The target was S-adenosylhomocysteine hydrolase from Chitinophagaceae.

Target sequence: MGNFKSLEDKIKARIKRMKSNVFIREDFADLGGYDQVGRVLLKLTRQGNLAKLGYGIYAKAKTSQLTGELVPVAPLPALAKEALQKLGVKTLPTNAEKDYQEGRSTQIPTGRLIGIEKSRLSRKIGYKEATIYYERV

Starting binder sequence: QSKVEEVIEELKEMIREYLKEFTEENIEKAANAAWKRKEQARKAGELDDDELDEVERFLDDRFEALKELVANQ

A model of the two together, with the target as the first chain:
Amino acid sequence: MGNFKSLEDKIKARIKRMKSNVFIREDFADLGGYDQVGRVLLKLTRQGNLAKLGYGIYAKAKTSQLTGELVPVAPLPALAKEALQKLGVKTLPTNAEKDYQEGRSTQIPTGRLIGIEKSRLSRKIGYKEATIYYERV
Amino acid sequence: QSKVEEVIEELKEMIREYLKEFTEENIEKAANAAWKRKEQARKAGELDDDELDEVERFLDDRFEALKELVANQ
Repeated sequence: MGNFKSLEDKIKARIKRMKSNVFIREDFADLGGYDQVGRVLLKLTRQGNLAKLGYGIYAKAKTSQLTGELVPVAPLPALAKEALQKLGVKTLPTNAEKDYQEGRSTQIPTGRLIGIEKSRLSRKIGYKEATIYYERV
Repeated sequence: QSKVEEVIEELKEMIREYLKEFTEENIEKAANAAWKRKEQARKAGELDDDELDEVERFLDDRFEALKELVANQ
């Protein structure tokens, strides 16, 4: 390897500058080929620098002060919505969220159910035992 | 059953051929070829997202182990 920054170094630097907590391979498409970028992101995940949420979907990670385990820096539902938006999948309020927003319910909806359009394919998104579920609205 | 099992077996055979001589150079060549074959499978629509995840984890685990093994010889 010469004196120039490696693909890994370039990806690390971009991640540090990015304000978003979620990355897809396309966020680095100008830096390297699809499989080269994927290999680097998997390496960073193995090293404990990223959390893998699904195929081609990665998040900034931190060590939990409570458990010592690697966890994403933000709640999984928020990261999943951000990832879906980057992938061009529109998220919509679930029926429970609509009911709460419109005053028909006082129960705050739990966050692992995400509304999507009926015609859209879902993406499998999760971390460890946590899984995102979809409601077609 | 499974297209993913077929692809993984193809990758195992490919890796075996590259590593007839067990060297760091041949590990690098095998990795480049194996990851390229996985990308071909993705582009051709041969595997879904879960299957692609399985293949990528197989490749990552296998080559990490091979790099450790060659470093200890």

All structures and binding outcomes here were predicted by computation, not measured.

## Trial 1: E56K

The replacement E56K, in binder helix 3, was expected to hurt binding relative to the starting design. Neither version could be placed reliably on the target, so contacts could not explain the cost of this charge reversal. The starting design remained the current lead.

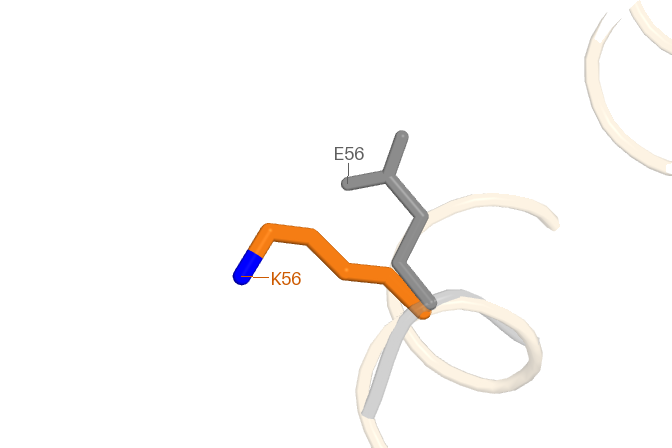
E56K, with the old binder laid onto the new pose, the old side chain gray and the new one orange; target residues, blue in other close-ups, are too distant to be drawn. Each close-up shows one of several predicted models, with close polar atoms joined by dashes; the discussion ignores those that don't recur across predictions.

## Trial 2: E64Y

E64Y, also in helix 3, was expected to make little difference and was not kept. The binder's placement was uncertain with either glutamate or tyrosine here.

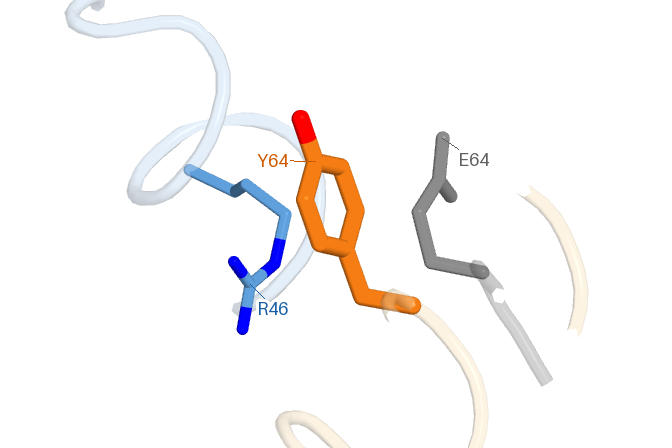
Binder replacement E64Y with target R46.

## Trial 3: D49Y

D49Y, in helix 3, was expected to help. The binder now took up a well-defined position, with Y49 resting against Y55 and R123, both in target loops. An aromatic ring offers a broad face to tyrosine and arginine side chains, which may have anchored the complex. This variant became the current lead.

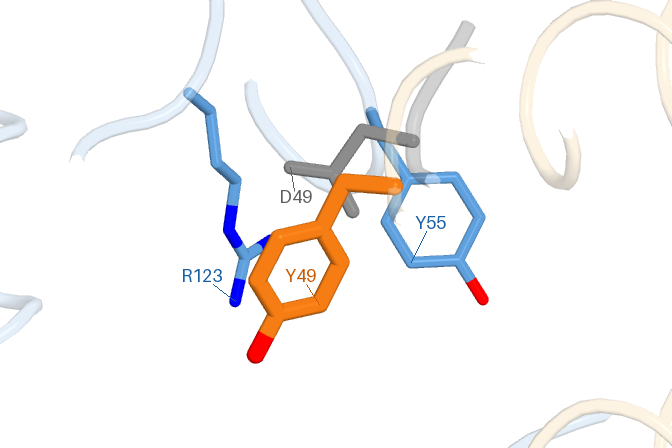
Binder replacement D49Y with target Y55 and R123.

## Trial 4: D50Y

The same exchange one residue along, D50Y, was expected to hurt and was discarded. Both side chains lay against target loop residue K124, so the contacts gave no clear cause. An acid may simply have suited the neighboring lysine better.

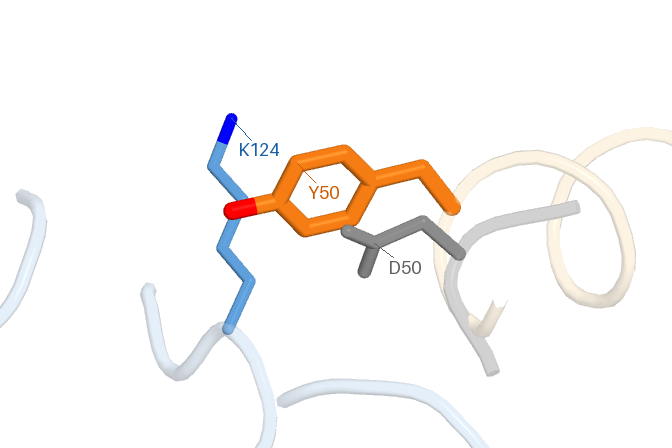
Binder replacement D50Y with target K124.

## Trial 5: A31E

In helix 2, A31E was expected to help. Alanine had only grazed R39 on a target helix, whereas the longer, charged glutamate formed a salt bridge with it. Binder E28 and N32 gave up their salt bridge and hydrogen bond, respectively, to that arginine. Binder E39 shifted from target Y34 to D35, and binder D50 gained a hydrogen bond to the backbone of target K124. The benefit may therefore have reflected this rearrangement as well as the new charge pair. A31E joined D49Y in the current lead.

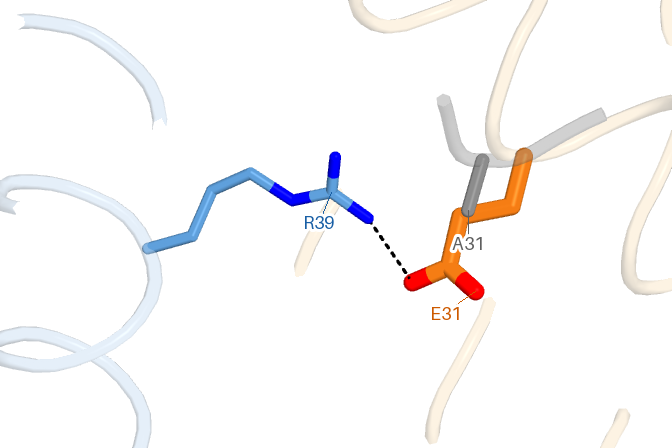
Binder replacement A31E with target R39.

## Trial 6: Y49D

Y49D, which restored the original helix 3 residue, was expected to hurt greatly. Aspartate still touched target Y55 but exchanged packing against target R123 for a salt bridge. The bridge from binder E31 to target R39 and the hydrogen bond from binder D50 to target K124 also disappeared. Charge pairing apparently could not substitute for the ring, and Y49 was retained.

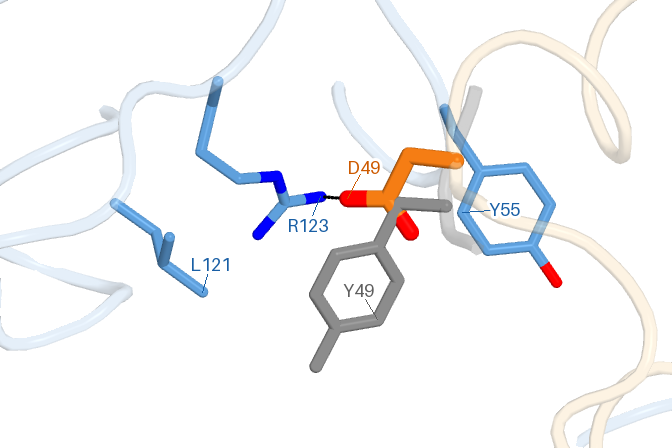
Binder replacement Y49D with target Y55, L121 and R123.

## Trial 7: D60F

Further along helix 3, D60F was expected to help. Aspartate had contacted target L42 and formed a salt bridge with target R46. Phenylalanine instead lay across target R39, L42 and K43, where the leucine and the hydrocarbon stems of the basic residues probably offered a nonpolar seat.

Elsewhere, binder W35 gained packing against target D35, and binder E56 a hydrogen bond to target Y55. Binder D50 traded its hydrogen bond to the backbone of target K124 for a salt bridge. Binder E31 lost its bridge to target R39, and binder E39 its packing against target D35. The current lead now carried A31E, D49Y and D60F.

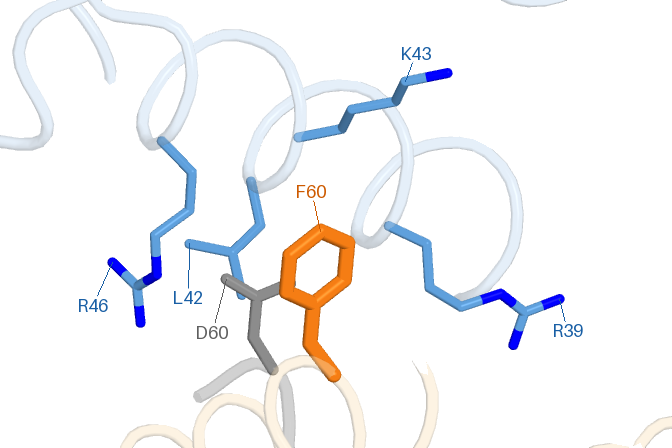
Binder replacement D60F with target R39, L42, K43 and R46.

## Trial 8: D53M

D53M, in helix 3, was expected to hurt severely and was dropped. Aspartate had paired with K52 on a target strand while touching target Y55. Methionine contacted target K52, G54 and Y55 but could not balance the lysine's charge, a likely source of the penalty. Binder F60 also lost contact with target R39, and binder R57 approached the similarly charged target R46. New packing of binder E39 against target D35 and binder R42 against target Y55 did not compensate.

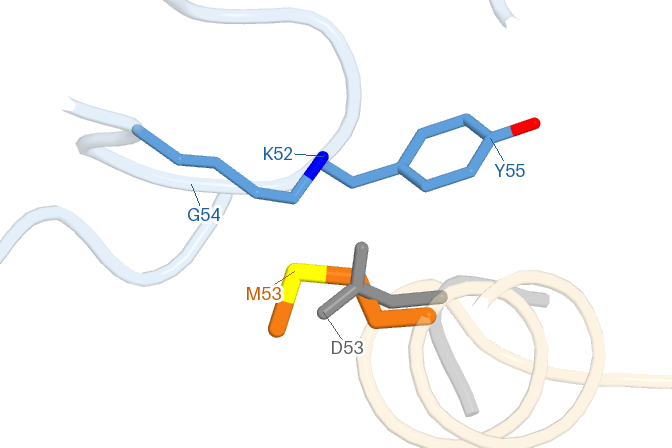
Binder replacement D53M with target K52, G54 and Y55.

## Trial 9: W35E

The helix 2 replacement W35E was expected to hurt greatly. Tryptophan had rested against the helical target residues D35 and R39; with glutamate, the binder could no longer be positioned reliably. The large indole ring may have been needed to seat helix 2, and W35 stayed.

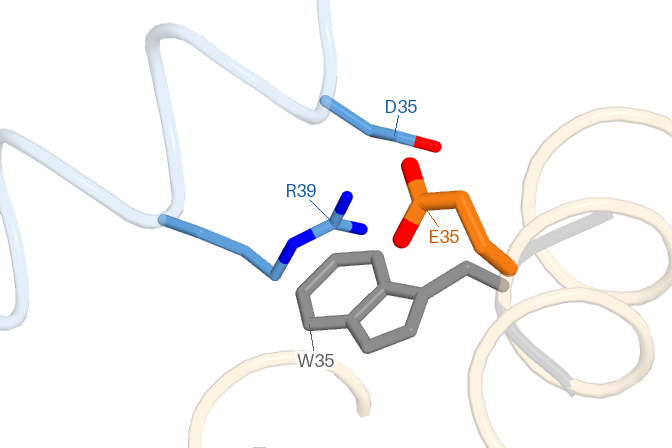
Binder replacement W35E with target D35 and R39, the variant laid onto the earlier design's pose.

## Trial 10: E51Q

Little change in binding was expected from E51Q, in helix 3. Neither the acid nor its neutral amide counterpart made persistent contact with the target, consistent with this indifference to charge. The current lead was unchanged.

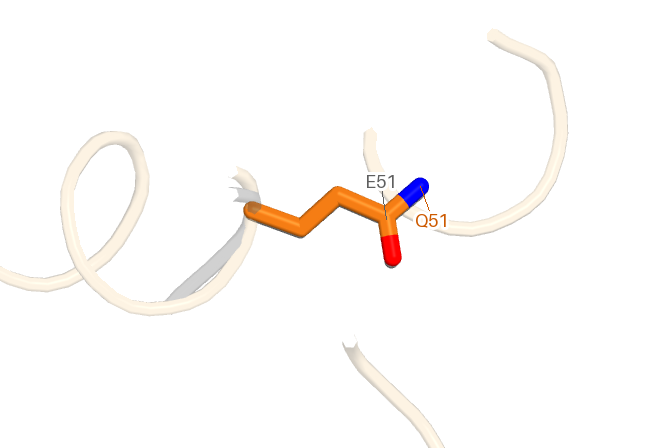
Binder replacement E51Q, with no target residue near enough to be drawn.

## Trial 11: W35Q

W35Q, in helix 2, was expected to hurt severely and was rejected. Glutamine preserved the tryptophan's contact with target D35 but not with target R39. Binder F60 also parted from that arginine, although binder E31 regained its salt bridge to it. Because a neutral replacement and an acidic one both carried large penalties, loss of the aromatic surface seemed a likelier cause than charge.

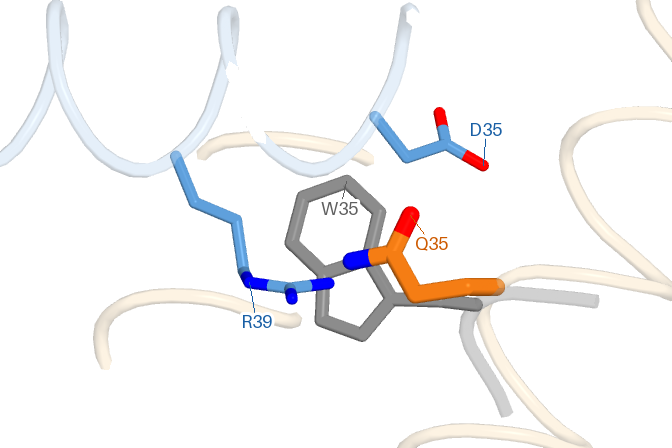
Binder replacement W35Q with target D35 and R39.

## Trial 12: Y49E

In helix 3, Y49E was expected to hurt. Like tyrosine, glutamate lay against target Y55 and R123, and it added a salt bridge to the arginine. Both acids tried here thus made that bridge yet fell short of tyrosine, suggesting that the site favored a broad ring over a complementary charge. The current lead kept Y49.

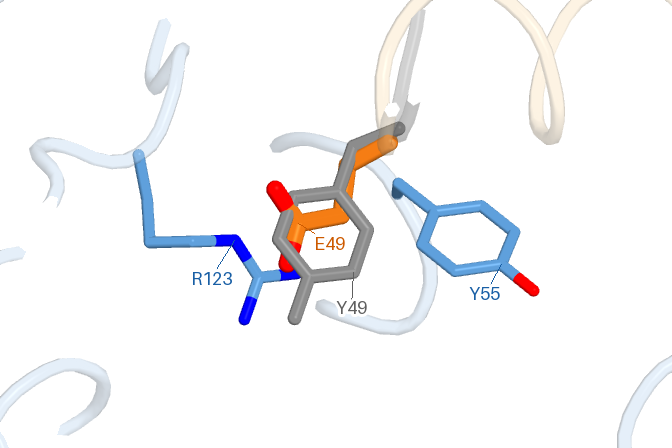
Binder replacement Y49E with target Y55 and R123.

## Trial 13: D61Y

D61Y, in helix 3, was expected neither to help nor to hurt appreciably and was not adopted. The aspartate's salt bridge to target R46 gave way to tyrosine packing against the same residue. Binder E64 took over the bridge, possibly cushioning the change, while binder F60 lost contact with target R39.

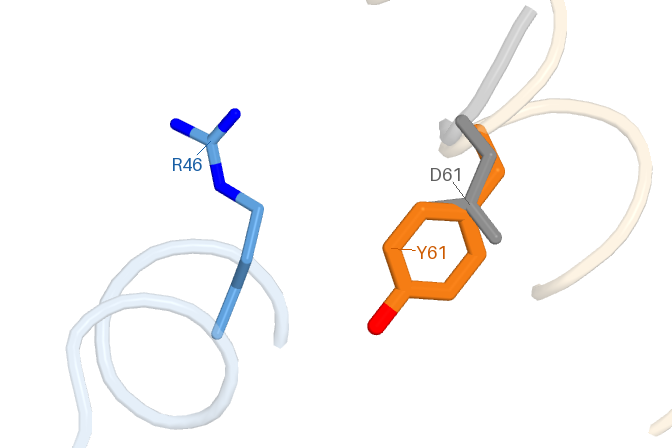
Binder replacement D61Y with target R46.

## Trial 14: R57Y

Binding was expected to stay about the same with R57Y, in helix 3. Arginine had placed a positive charge near target K52, whereas tyrosine packed against target L42 and K52. The contacts did not reveal why this seemingly favorable exchange brought no gain, and R57 remained.

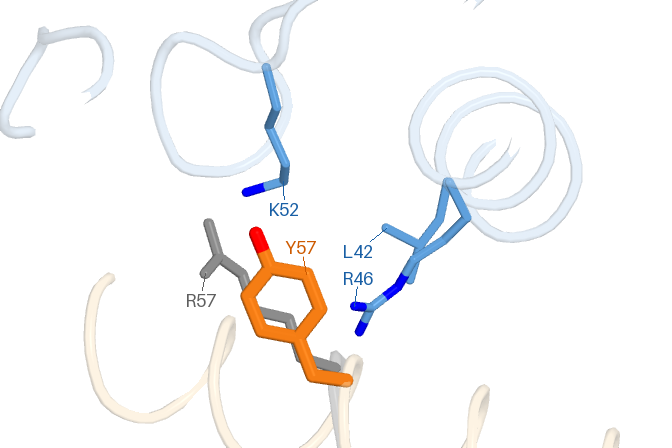
Binder replacement R57Y with target L42, R46 and K52.

## Trial 15: L52Y

L52Y, in helix 3, was expected to hurt greatly and was discarded. Both leucine and tyrosine contacted target Y55, and binder E31 recovered its salt bridge to target R39, so the contacts left the penalty unexplained. The bulkier, more polar tyrosine may have fitted this space poorly.

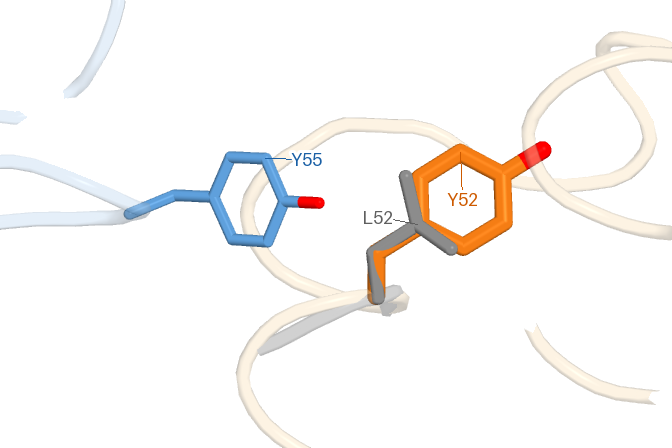
Binder replacement L52Y with target Y55.

## Trial 16: D53W

The helix 3 replacement D53W was expected to hurt severely. Tryptophan lay against target L42 and K52 but lacked the aspartate's salt bridge to K52 and its contact with target Y55. Packing was also lost between binder D50 and target K124, and between binder F60 and target R39. Together with D53M, this suggested that a small acid suited the site better than a larger nonpolar group. D53 was retained.

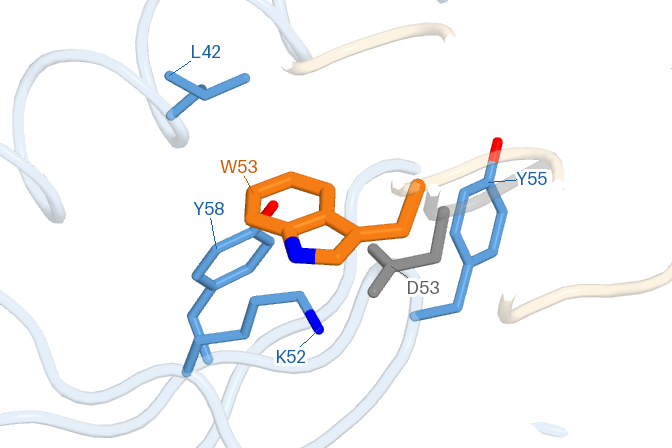
Binder replacement D53W with target L42, K52, Y55 and Y58.

## Trial 17: R57E

The charge reversal R57E, in helix 3, was expected to have little effect and was not carried forward. Glutamate removed the positive charge near target K52, touched target L42 and formed a salt bridge with target R46. Basic, aromatic and acidic residues all fared similarly, implying a tolerant position.

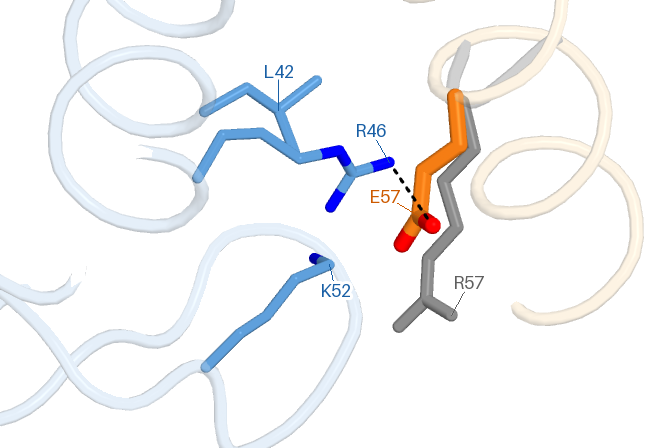
Binder replacement R57E with target L42, R46 and K52.

## Final design

The best design came from trial 7 and combined A31E, D49Y and D60F. It was predicted to bind far better than the starting design, with a confidently modeled interface.

Final binder sequence: QSKVEEVIEELKEMIREYLKEFTEENIEKAENAAWKRKEQARKAGELDYDELDEVERFLFDRFEALKELVANQ

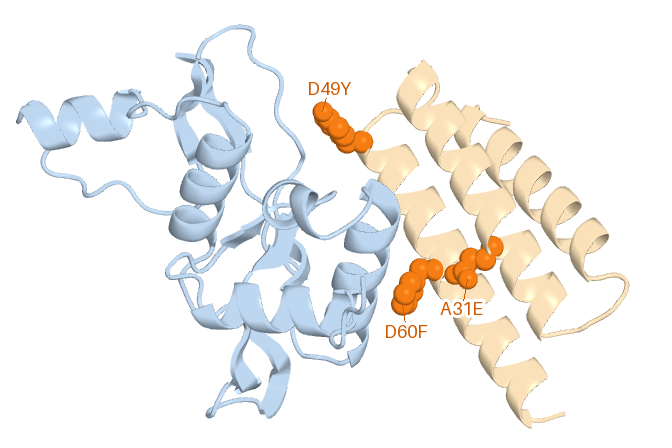
The whole final complex, with the target pale blue, the binder pale orange and the side chains changed by A31E, D49Y and D60F as orange spheres.

## What the predictions favored

Although this target surface was rich in arginine and lysine, the predictions favored aromatic side chains over acids at three binder positions: W35 against target D35 and R39, Y49 against target Y55 and R123, and F60 across target R39, L42 and K43. At binder position 52, beside target Y55, they preferred leucine to tyrosine.

Acids were favored at binder D53, paired with target K52, and binder D50, paired with target K124. Binder E56 ultimately formed a salt bridge with target R25 and a hydrogen bond with target Y55, although its advantage over lysine was seen only before the interface was defined. Glutamate at binder position 31 was expected to help when introduced, but its salt bridge was absent from the final model, leaving its continued value uncertain. Binder positions 51, 57 and 61 tolerated the replacements tried, without gain.

The predictions argued most strongly against exchanging binder W35 for a smaller polar residue, returning Y49 to aspartate, enlarging L52 to tyrosine, or giving up the charge of D53 for nonpolar bulk.